Designing a minibinder against a plasmid stabilization protein

On the surface of a plasmid stabilization protein from Betaproteobacteria, a mostly helical stretch carrying tyrosine, isoleucine and leucine lies near loops bearing arginine, phenylalanine and proline. A 93-residue minibinder covers this patch, chiefly with its third and fourth helices. All the structures and shifts in binding described here come from computation, not experiment.

Target sequence: MRVRFLEVARQEIAEAAEYYAAISPKLGQAFKWELRQMLRRVATMPTAWPPAGEGTRKCLMSRFPYLVIYAPLPDEVLVLTVGHQHRQPGYWRDRLAALKQ

Starting binder: SLNMSREEMLELARKAAKDPKLYDKAMDVAKEIAKIPQPGLEPHRAVLYSLAEDYKKAKKKGDKEDAEYIALRGLERFEFYLEILEEMEKKNQ

Modelled complex:
Amino acid sequence: MRVRFLEVARQEIAEAAEYYAAISPKLGQAFKWELRQMLRRVATMPTAWPPAGEGTRKCLMSRFPYLVIYAPLPDEVLVLTVGHQHRQPGYWRDRLAALKQ
Amino acid sequence: SLNMSREEMLELARKAAKDPKLYDKAMDVAKEIAKIPQPGLEPHRAVLYSLAEDYKKAKKKGDKEDAEYIALRGLERFEFYLEILEEMEKKNQ
């Protein structure tokens, strides 16, 4: 199944990967690799992860303190955010509301 | 305060993964290192501290399966955090 990203989610991924790469290239690569493997599993089994409300689901990264919020749509998985685990709950809901219009 | 080297903490984390009798000590050390400020690592510190606290709560309730699950997750995060600190130290040398 296809994975699509909101532009803001793309930027969040780039910022996180760049932060870890500034510590070491190995850590930047580890972040991107773990995210890629997680999204592969999400694309394979889009409904296997806990609900986050309003038809969305959340997937916690294993070693990095990040979560992925996504919407399983008929032909794709839409990634709404890749953000810190302890950010304000529901900060991504406006992103979802824009899609339903 | 911590009087263990990073190498000693790594050894503790690895030993505790194979020996549940070390969970308490490993989670105590993980909690203490999570209190030490490290610029830019607040999300890592927050998760590590929370897992150490959750372990203590699960143990206090007598929920042995939950405590073991949390301890193993906490040990993975503890070891990874120590690896990040090592990479930062190498960069500054």
């Amino acid at each position: 199944m296809r994975v699509r990203f909101l532009e803001v989610a793309r930027q969040e991924i780039a910022e996180a990967a760049e932060y870890y790469a500034a510590i070491s290239p190995k850590l930047g690569q580890a972040f991107k690799w773990e995210l890629r493997q997680m999204l592969r599993r999400v694309a394979t089994m889009p409904t296997a992860w806990p609900p986050a409300g309003e038809g969305t689901r959340k997937c916690l990264m294993s070693r990095f303190p990040y979560l992925v919020i996504y919407a399983p749509l008929p032909d794709e998985v839409l990634v709404l955010t890749v953000g810190h685990q302890h950010r304000q709950p529901g900060y991504w809901r406006d992103r979802l509301a824009a899609l339903k219009q | 305060s911590l009087n263990m080297s990073r190498e000693e903490m790594l050894e503790l984390a690895r030993k505790a993964a194979k020996d549940p009798k070390l969970y308490d000590k490993a989670m105590d050390v993980a909690k203490e290192i999570a209190k030490i400020p490290q610029p830019g690592l607040e999300p890592h510190r927050a998760v590590l501290y929370s897992l150490a606290e959750d372990y203590k709560k699960a143990k206090k309730k007598g929920d042995k399966e939950d405590a073991e699950y949390i301890a193993l997750r906490g040990l993975e995060r503890f070891e990874f955090y120590l690896e990040i600190l090592e990479e930062m130290e190498k960069k500054n040398q």

In binder helix 3, His44 hydrogen-bonds to the target's Tyr20, while Pro43 and Val47 rest against target Pro65. Helix 4 runs from the target's Arg63 past Leu27 to Ile23. Each mutant is built on and compared with the incumbent, the best design so far.

The first mutant is R77E/I84M. Binder Arg77 hydrogen-bonds to the target backbone at Met61 and Ser62 and leans on Arg63, while Ile84 touches target Leu27. Predicted binding is sharply reduced, and no reliable bound arrangement emerges. Glutamate cannot donate arginine's hydrogen bonds, a plausible cause, though Met84 may contribute.

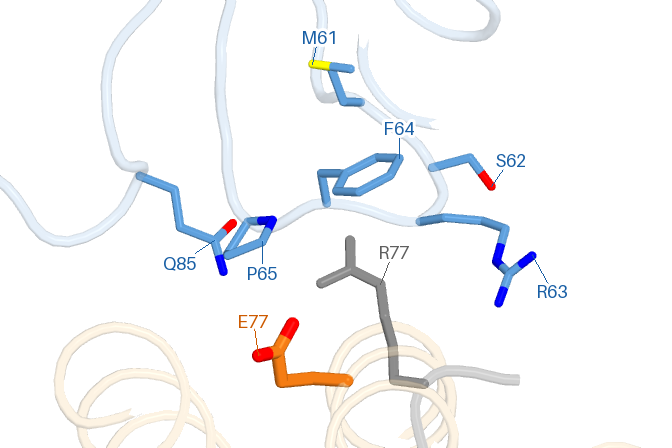
R77E beside target Met61, Ser62 and Arg63, with the old side chain gray, the new one orange and target residues blue. In every panel, a dashed line is a polar contact in that particular model; the description keeps to bonds found in a majority of the models.

L41P/E76D changes a loop leucine that grazes target Tyr19 and a helix 4 glutamate lying against target Arg63. Predicted binding is essentially unchanged, so the starting design stays. Asp76 forms a salt bridge with Arg63, but binder Val47 and Arg77 lose contacts, perhaps cancelling the gain.

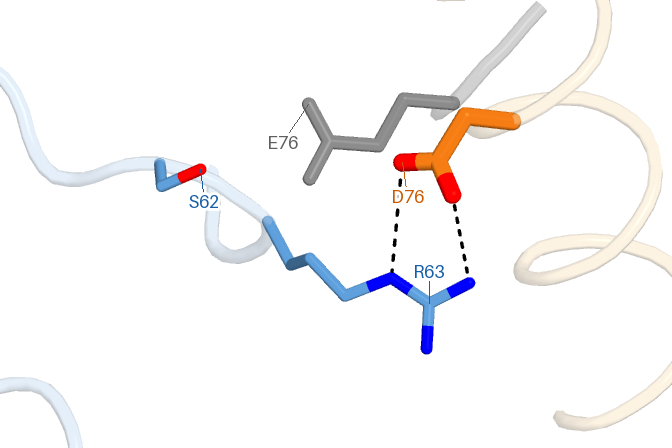
E76D with target Ser62 and Arg63.

A46L/E76I replaces the same glutamate along with helix 3's Ala46, which scarcely reaches target His86. The modelled interface improves greatly, and this becomes the incumbent. Leu46 now rests on His86, Ile76 only brushes target Ser62 and Arg63, and binder Arg77 trades its Arg63 contact for a hydrogen bond to the target's Phe64 backbone. Added nonpolar contact may explain the gain, but neither substitution is tested alone.

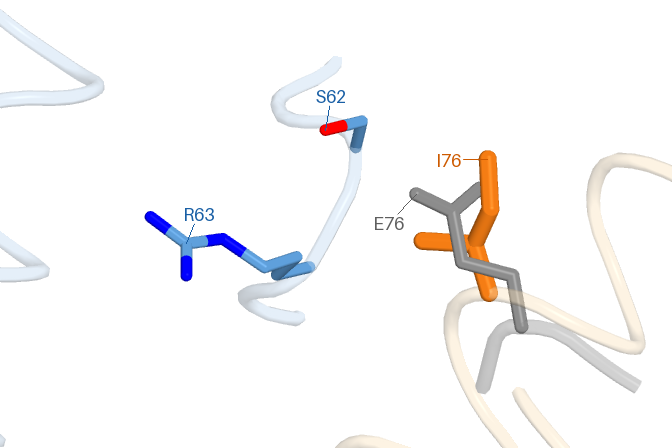
E76I with target Ser62 and Arg63.

I84A/M88N/K91F alters the end of helix 4. Ile84 touches target Leu27, Met88 skims target Ile23, and Lys91 lies against Ile23 while hydrogen-bonding to the target's Ala22 backbone. The mutant is predicted to bind far worse and cannot be placed with confidence. Losing both aliphatic contact and a hydrogen bond probably loosens this end.

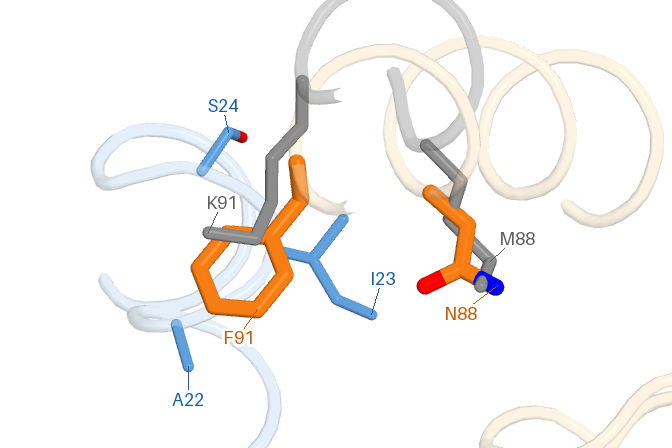
K91F and M88N, overlaid on the earlier design's pose, near target Ala22, Ile23 and Ser24.

H44G/F80V replaces two rings: His44, which meets target Tyr20, Phe64 and Pro65, and helix 4's Phe80, which meets target Leu27, Arg63 and Phe64. This is a much poorer predicted binder, with no dependable docking. The smaller residues likely leave Phe64 uncovered, and glycine may also destabilize helix 3.

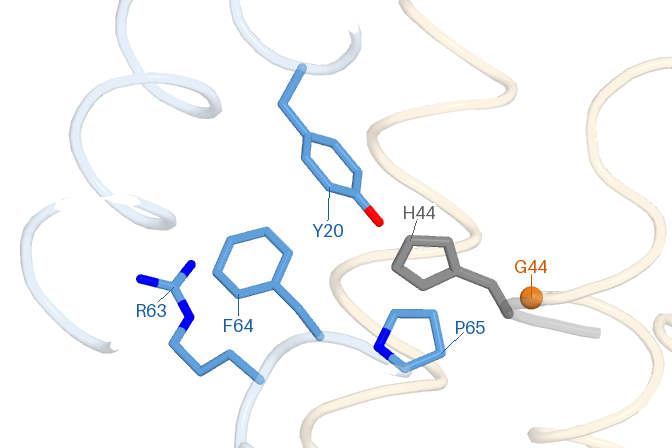
H44G among target Tyr20, Arg63, Phe64 and Pro65.

V47N/F80D pairs another change at Phe80 with one at Val47, which touches target Pro65 and Gln85. The modelled interface deteriorates severely, leaving the binder's position uncertain. Both new side chains are polar and would presumably be costly to bury against a largely nonpolar surface.

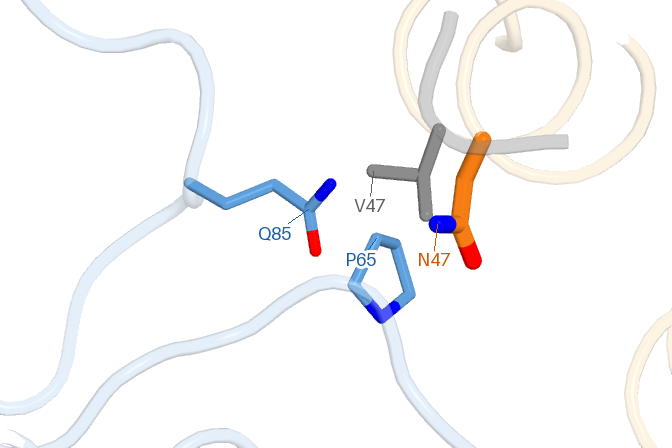
V47N with target Pro65 and Gln85.

A30I/K64E/F80M changes Phe80 again, along with binder Ala30 in helix 2 and Lys64 in helix 4, neither in steady contact with the target. Predicted binding is improved, and all three are carried forward. Met80 keeps target Arg63 and Phe64 but lets go of Leu27. Binder Ile76 and Arg77 settle against Arg63, and Arg77 loses its hydrogen bond to Phe64. Flexible, nonpolar methionine may suit this spot, although the other two substitutions could also help.

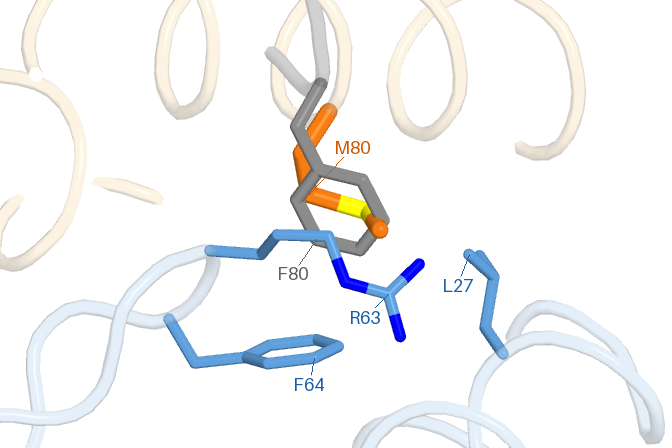
F80M with target Leu27, Arg63 and Phe64.

In I33F/R73K, helix 2's Ile33 has no lasting target contact, and helix 4's Arg73 just reaches target Leu60. The mutant is expected to be a much weaker binder. Neither new residue holds the target, and binder Arg77 regains its bond to the Phe64 backbone. These small shifts hardly explain so large a loss.

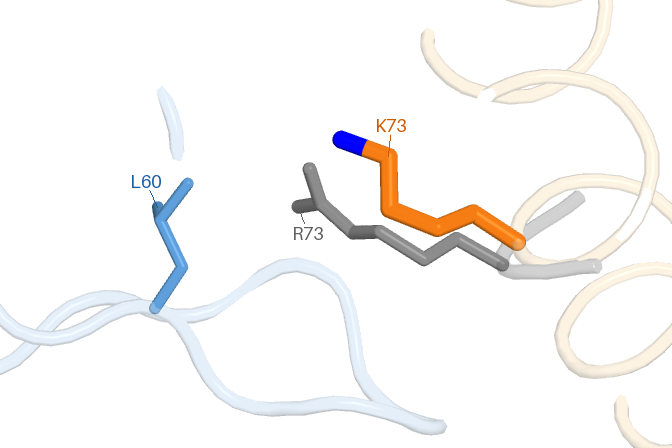
R73K near target Leu60.

I84T/E87R changes two neighbours of target Leu27. Binder Glu87 also touches target Ser24 and forms a salt bridge with Lys26. Predicted binding falls steeply, and no trustworthy complex results. Arginine would put like charges together and threonine offers Leu27 less nonpolar surface, so either could be responsible.

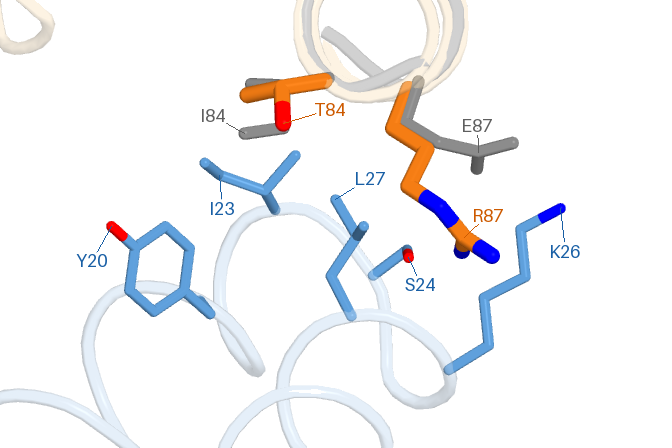
E87R and I84T, overlaid on the earlier design's pose, near target Ser24, Lys26 and Leu27.

L22A/Q38E involves binder Leu22 in helix 2 and Gln38 in a loop, both without steady target contacts. It is predicted to bind better and becomes the incumbent. The contacts stay the same and offer no explanation, though an effect on the binder's fold or charge is possible.

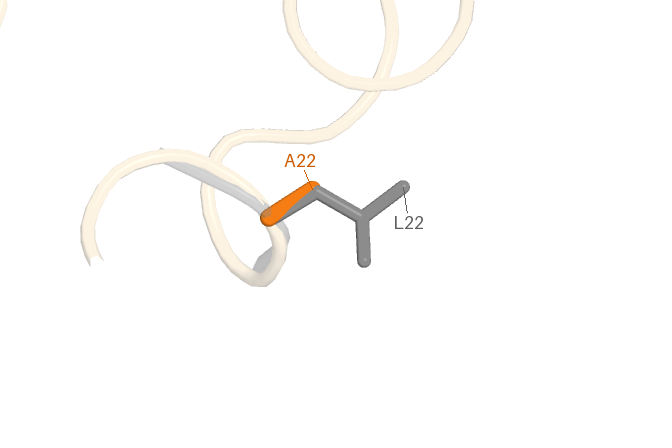
L22A, with no target residue close enough to draw.

K25E/G74A/Y81L changes Lys25 in helix 2 and Gly74 and Tyr81 in helix 4, none of which consistently touches the target. Predicted binding is reduced. The replacements make no steady contact either, suggesting an effect within the binder.

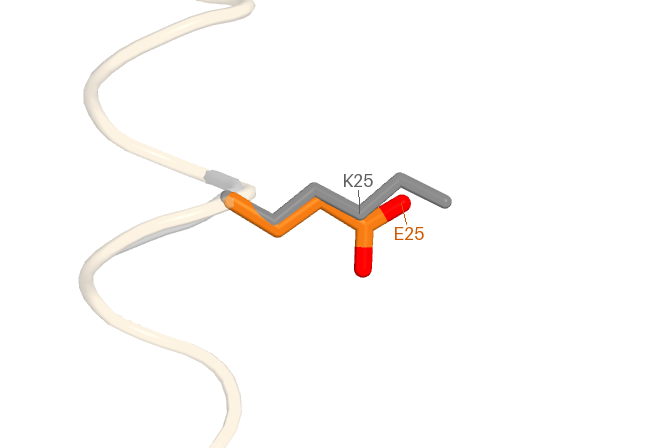
K25E, with no target residue in drawing range.

L41V/E87G returns to the leucine that grazes target Tyr19 and the glutamate paired with target Lys26. The result is a far poorer predicted binder whose placement is unresolved. Glycine cannot form the salt bridge and favors helices poorly, which may explain it, though Val41 is not ruled out.

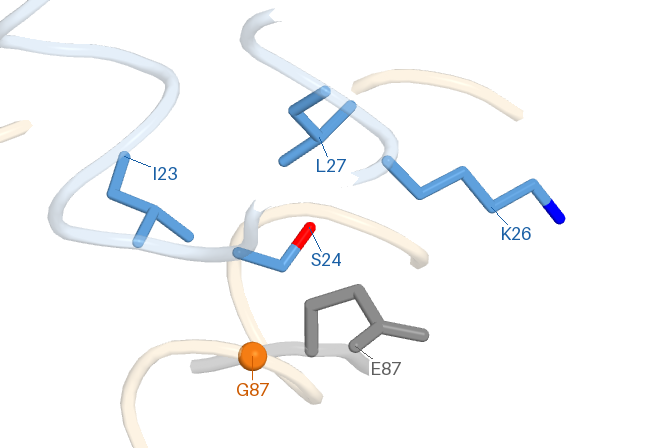
E87G with target Ile23, Ser24, Lys26 and Leu27.

K25E/I33F combines two helix 2 substitutions at positions off the interface. It is predicted to bind worse, with no change in contacts. Perhaps the bulkier phenylalanine fits poorly within the binder.

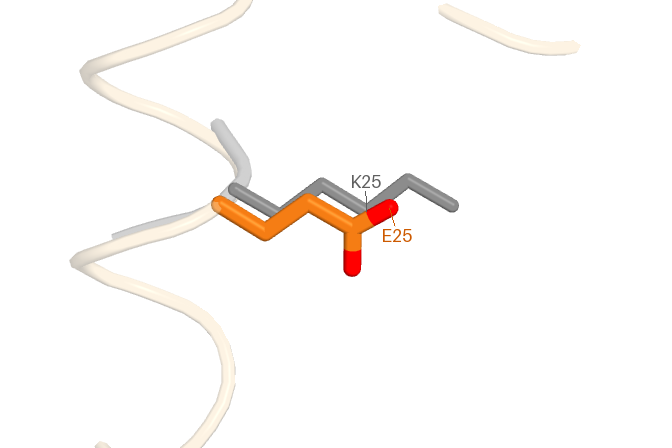
K25E, with no target residue near enough to show.

Y23R/K25E/G74A replaces helix 2's Tyr23 together with Lys25 and Gly74, all lacking steady target contacts. Predicted binding is about the same, and the incumbent stays. No new contacts appear, and Glu25 and Ala74 seem tolerable, at least in this combination.

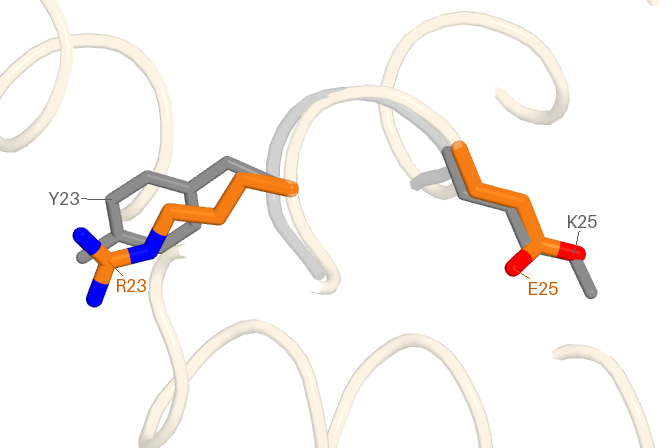
Y23R and K25E, with no target residue close enough to draw.

K25E/Y81L revisits two of these noncontacting binder positions while keeping Gly74. The modelled interface deteriorates badly, with no convincing bound arrangement. Since Glu25 is tolerated in the previous mutant, suspicion falls on losing Tyr81, which may support the fold. The milder loss with K25E/G74A/Y81L suggests that Ala74 partly compensates.

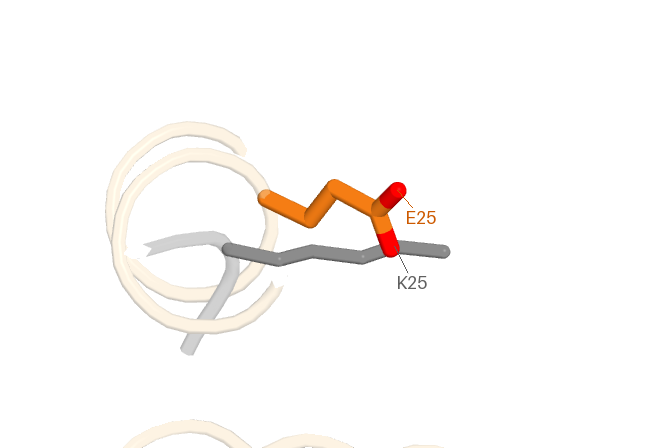
K25E overlaid on the earlier design's pose, with no target residue in range.

L41M/P43S/I84V changes Leu41, at the edge of target Tyr19; Pro43, against target Pro65 and His84; and Ile84, against target Leu27. This is expected to be a far weaker binder, and its docking is uncertain. Serine and valine plausibly thin the nonpolar contact on both helices, but the three effects cannot be separated.

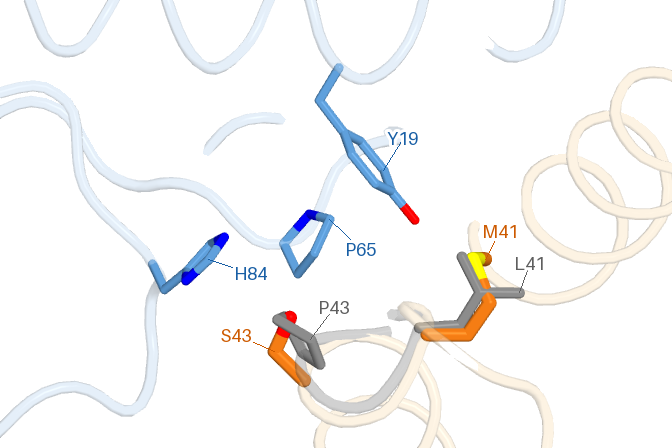
P43S and L41M, overlaid on the earlier design's pose, near target Tyr19, Pro65 and His84.

I33F/Y81L joins two substitutions at binder positions that make no regular contact with the target. Predicted binding is greatly reduced. Binder Arg77 stops resting against target Ser62, while the new residues remain off the interface. Altered internal packing may shift the helices, which would fit the losses in every mutant carrying either substitution.

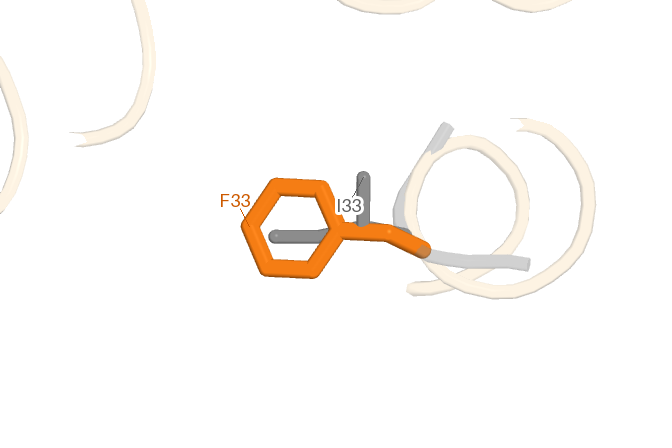
I33F, with no target residue near enough to show.

The best design overall is L22A/A30I/Q38E/A46L/K64E/E76I/F80M. It is predicted to bind far better than the starting binder, and its interface is modelled with confidence.

Final binder: SLNMSREEMLELARKAAKDPKAYDKAMDVIKEIAKIPEPGLEPHRLVLYSLAEDYKKAKKKGDEEDAEYIALRGLIRFEMYLEILEEMEKKNQ

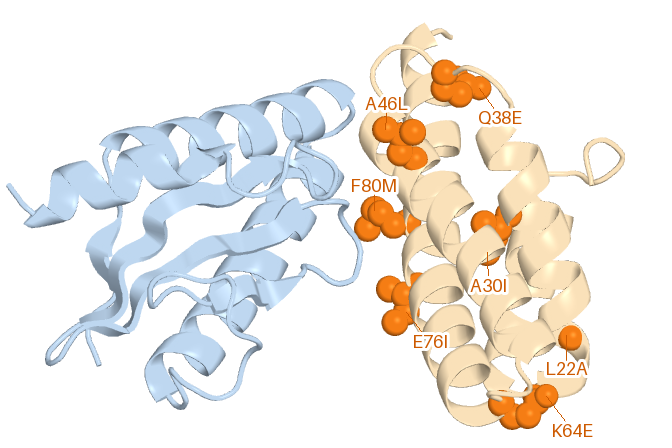
The whole final complex, with the target pale blue, the binder pale orange and side chains that differ from the start as orange spheres.

Against this target, the predictions favor broad nonpolar contact with a few polar anchors. On helix 3, that means Pro43 and Val47 against target Pro65, His44 hydrogen-bonding to target Tyr20, and a leucine-sized residue at 46 to reach target His86. On helix 4, they favor Ile76 beside target Arg63, Arg77 donating hydrogen bonds to the target's Met61 and Ser62 backbone, and a sizeable nonpolar residue such as methionine at 80 over target Phe64. Farther along, they favor Ile84 on target Leu27, acidic Glu87 opposite target Lys26, and Met88 and Lys91 at target Ile23 and Ala22.

The changes to avoid, all judged in combination with others, are charge reversal at binder positions 77 or 87, small or polar replacements at the nonpolar contacts, glycine at 44 or 87, and replacing Ile84. The predictions also favor keeping binder Ile33 and Tyr81, which may shape the interface without touching the target.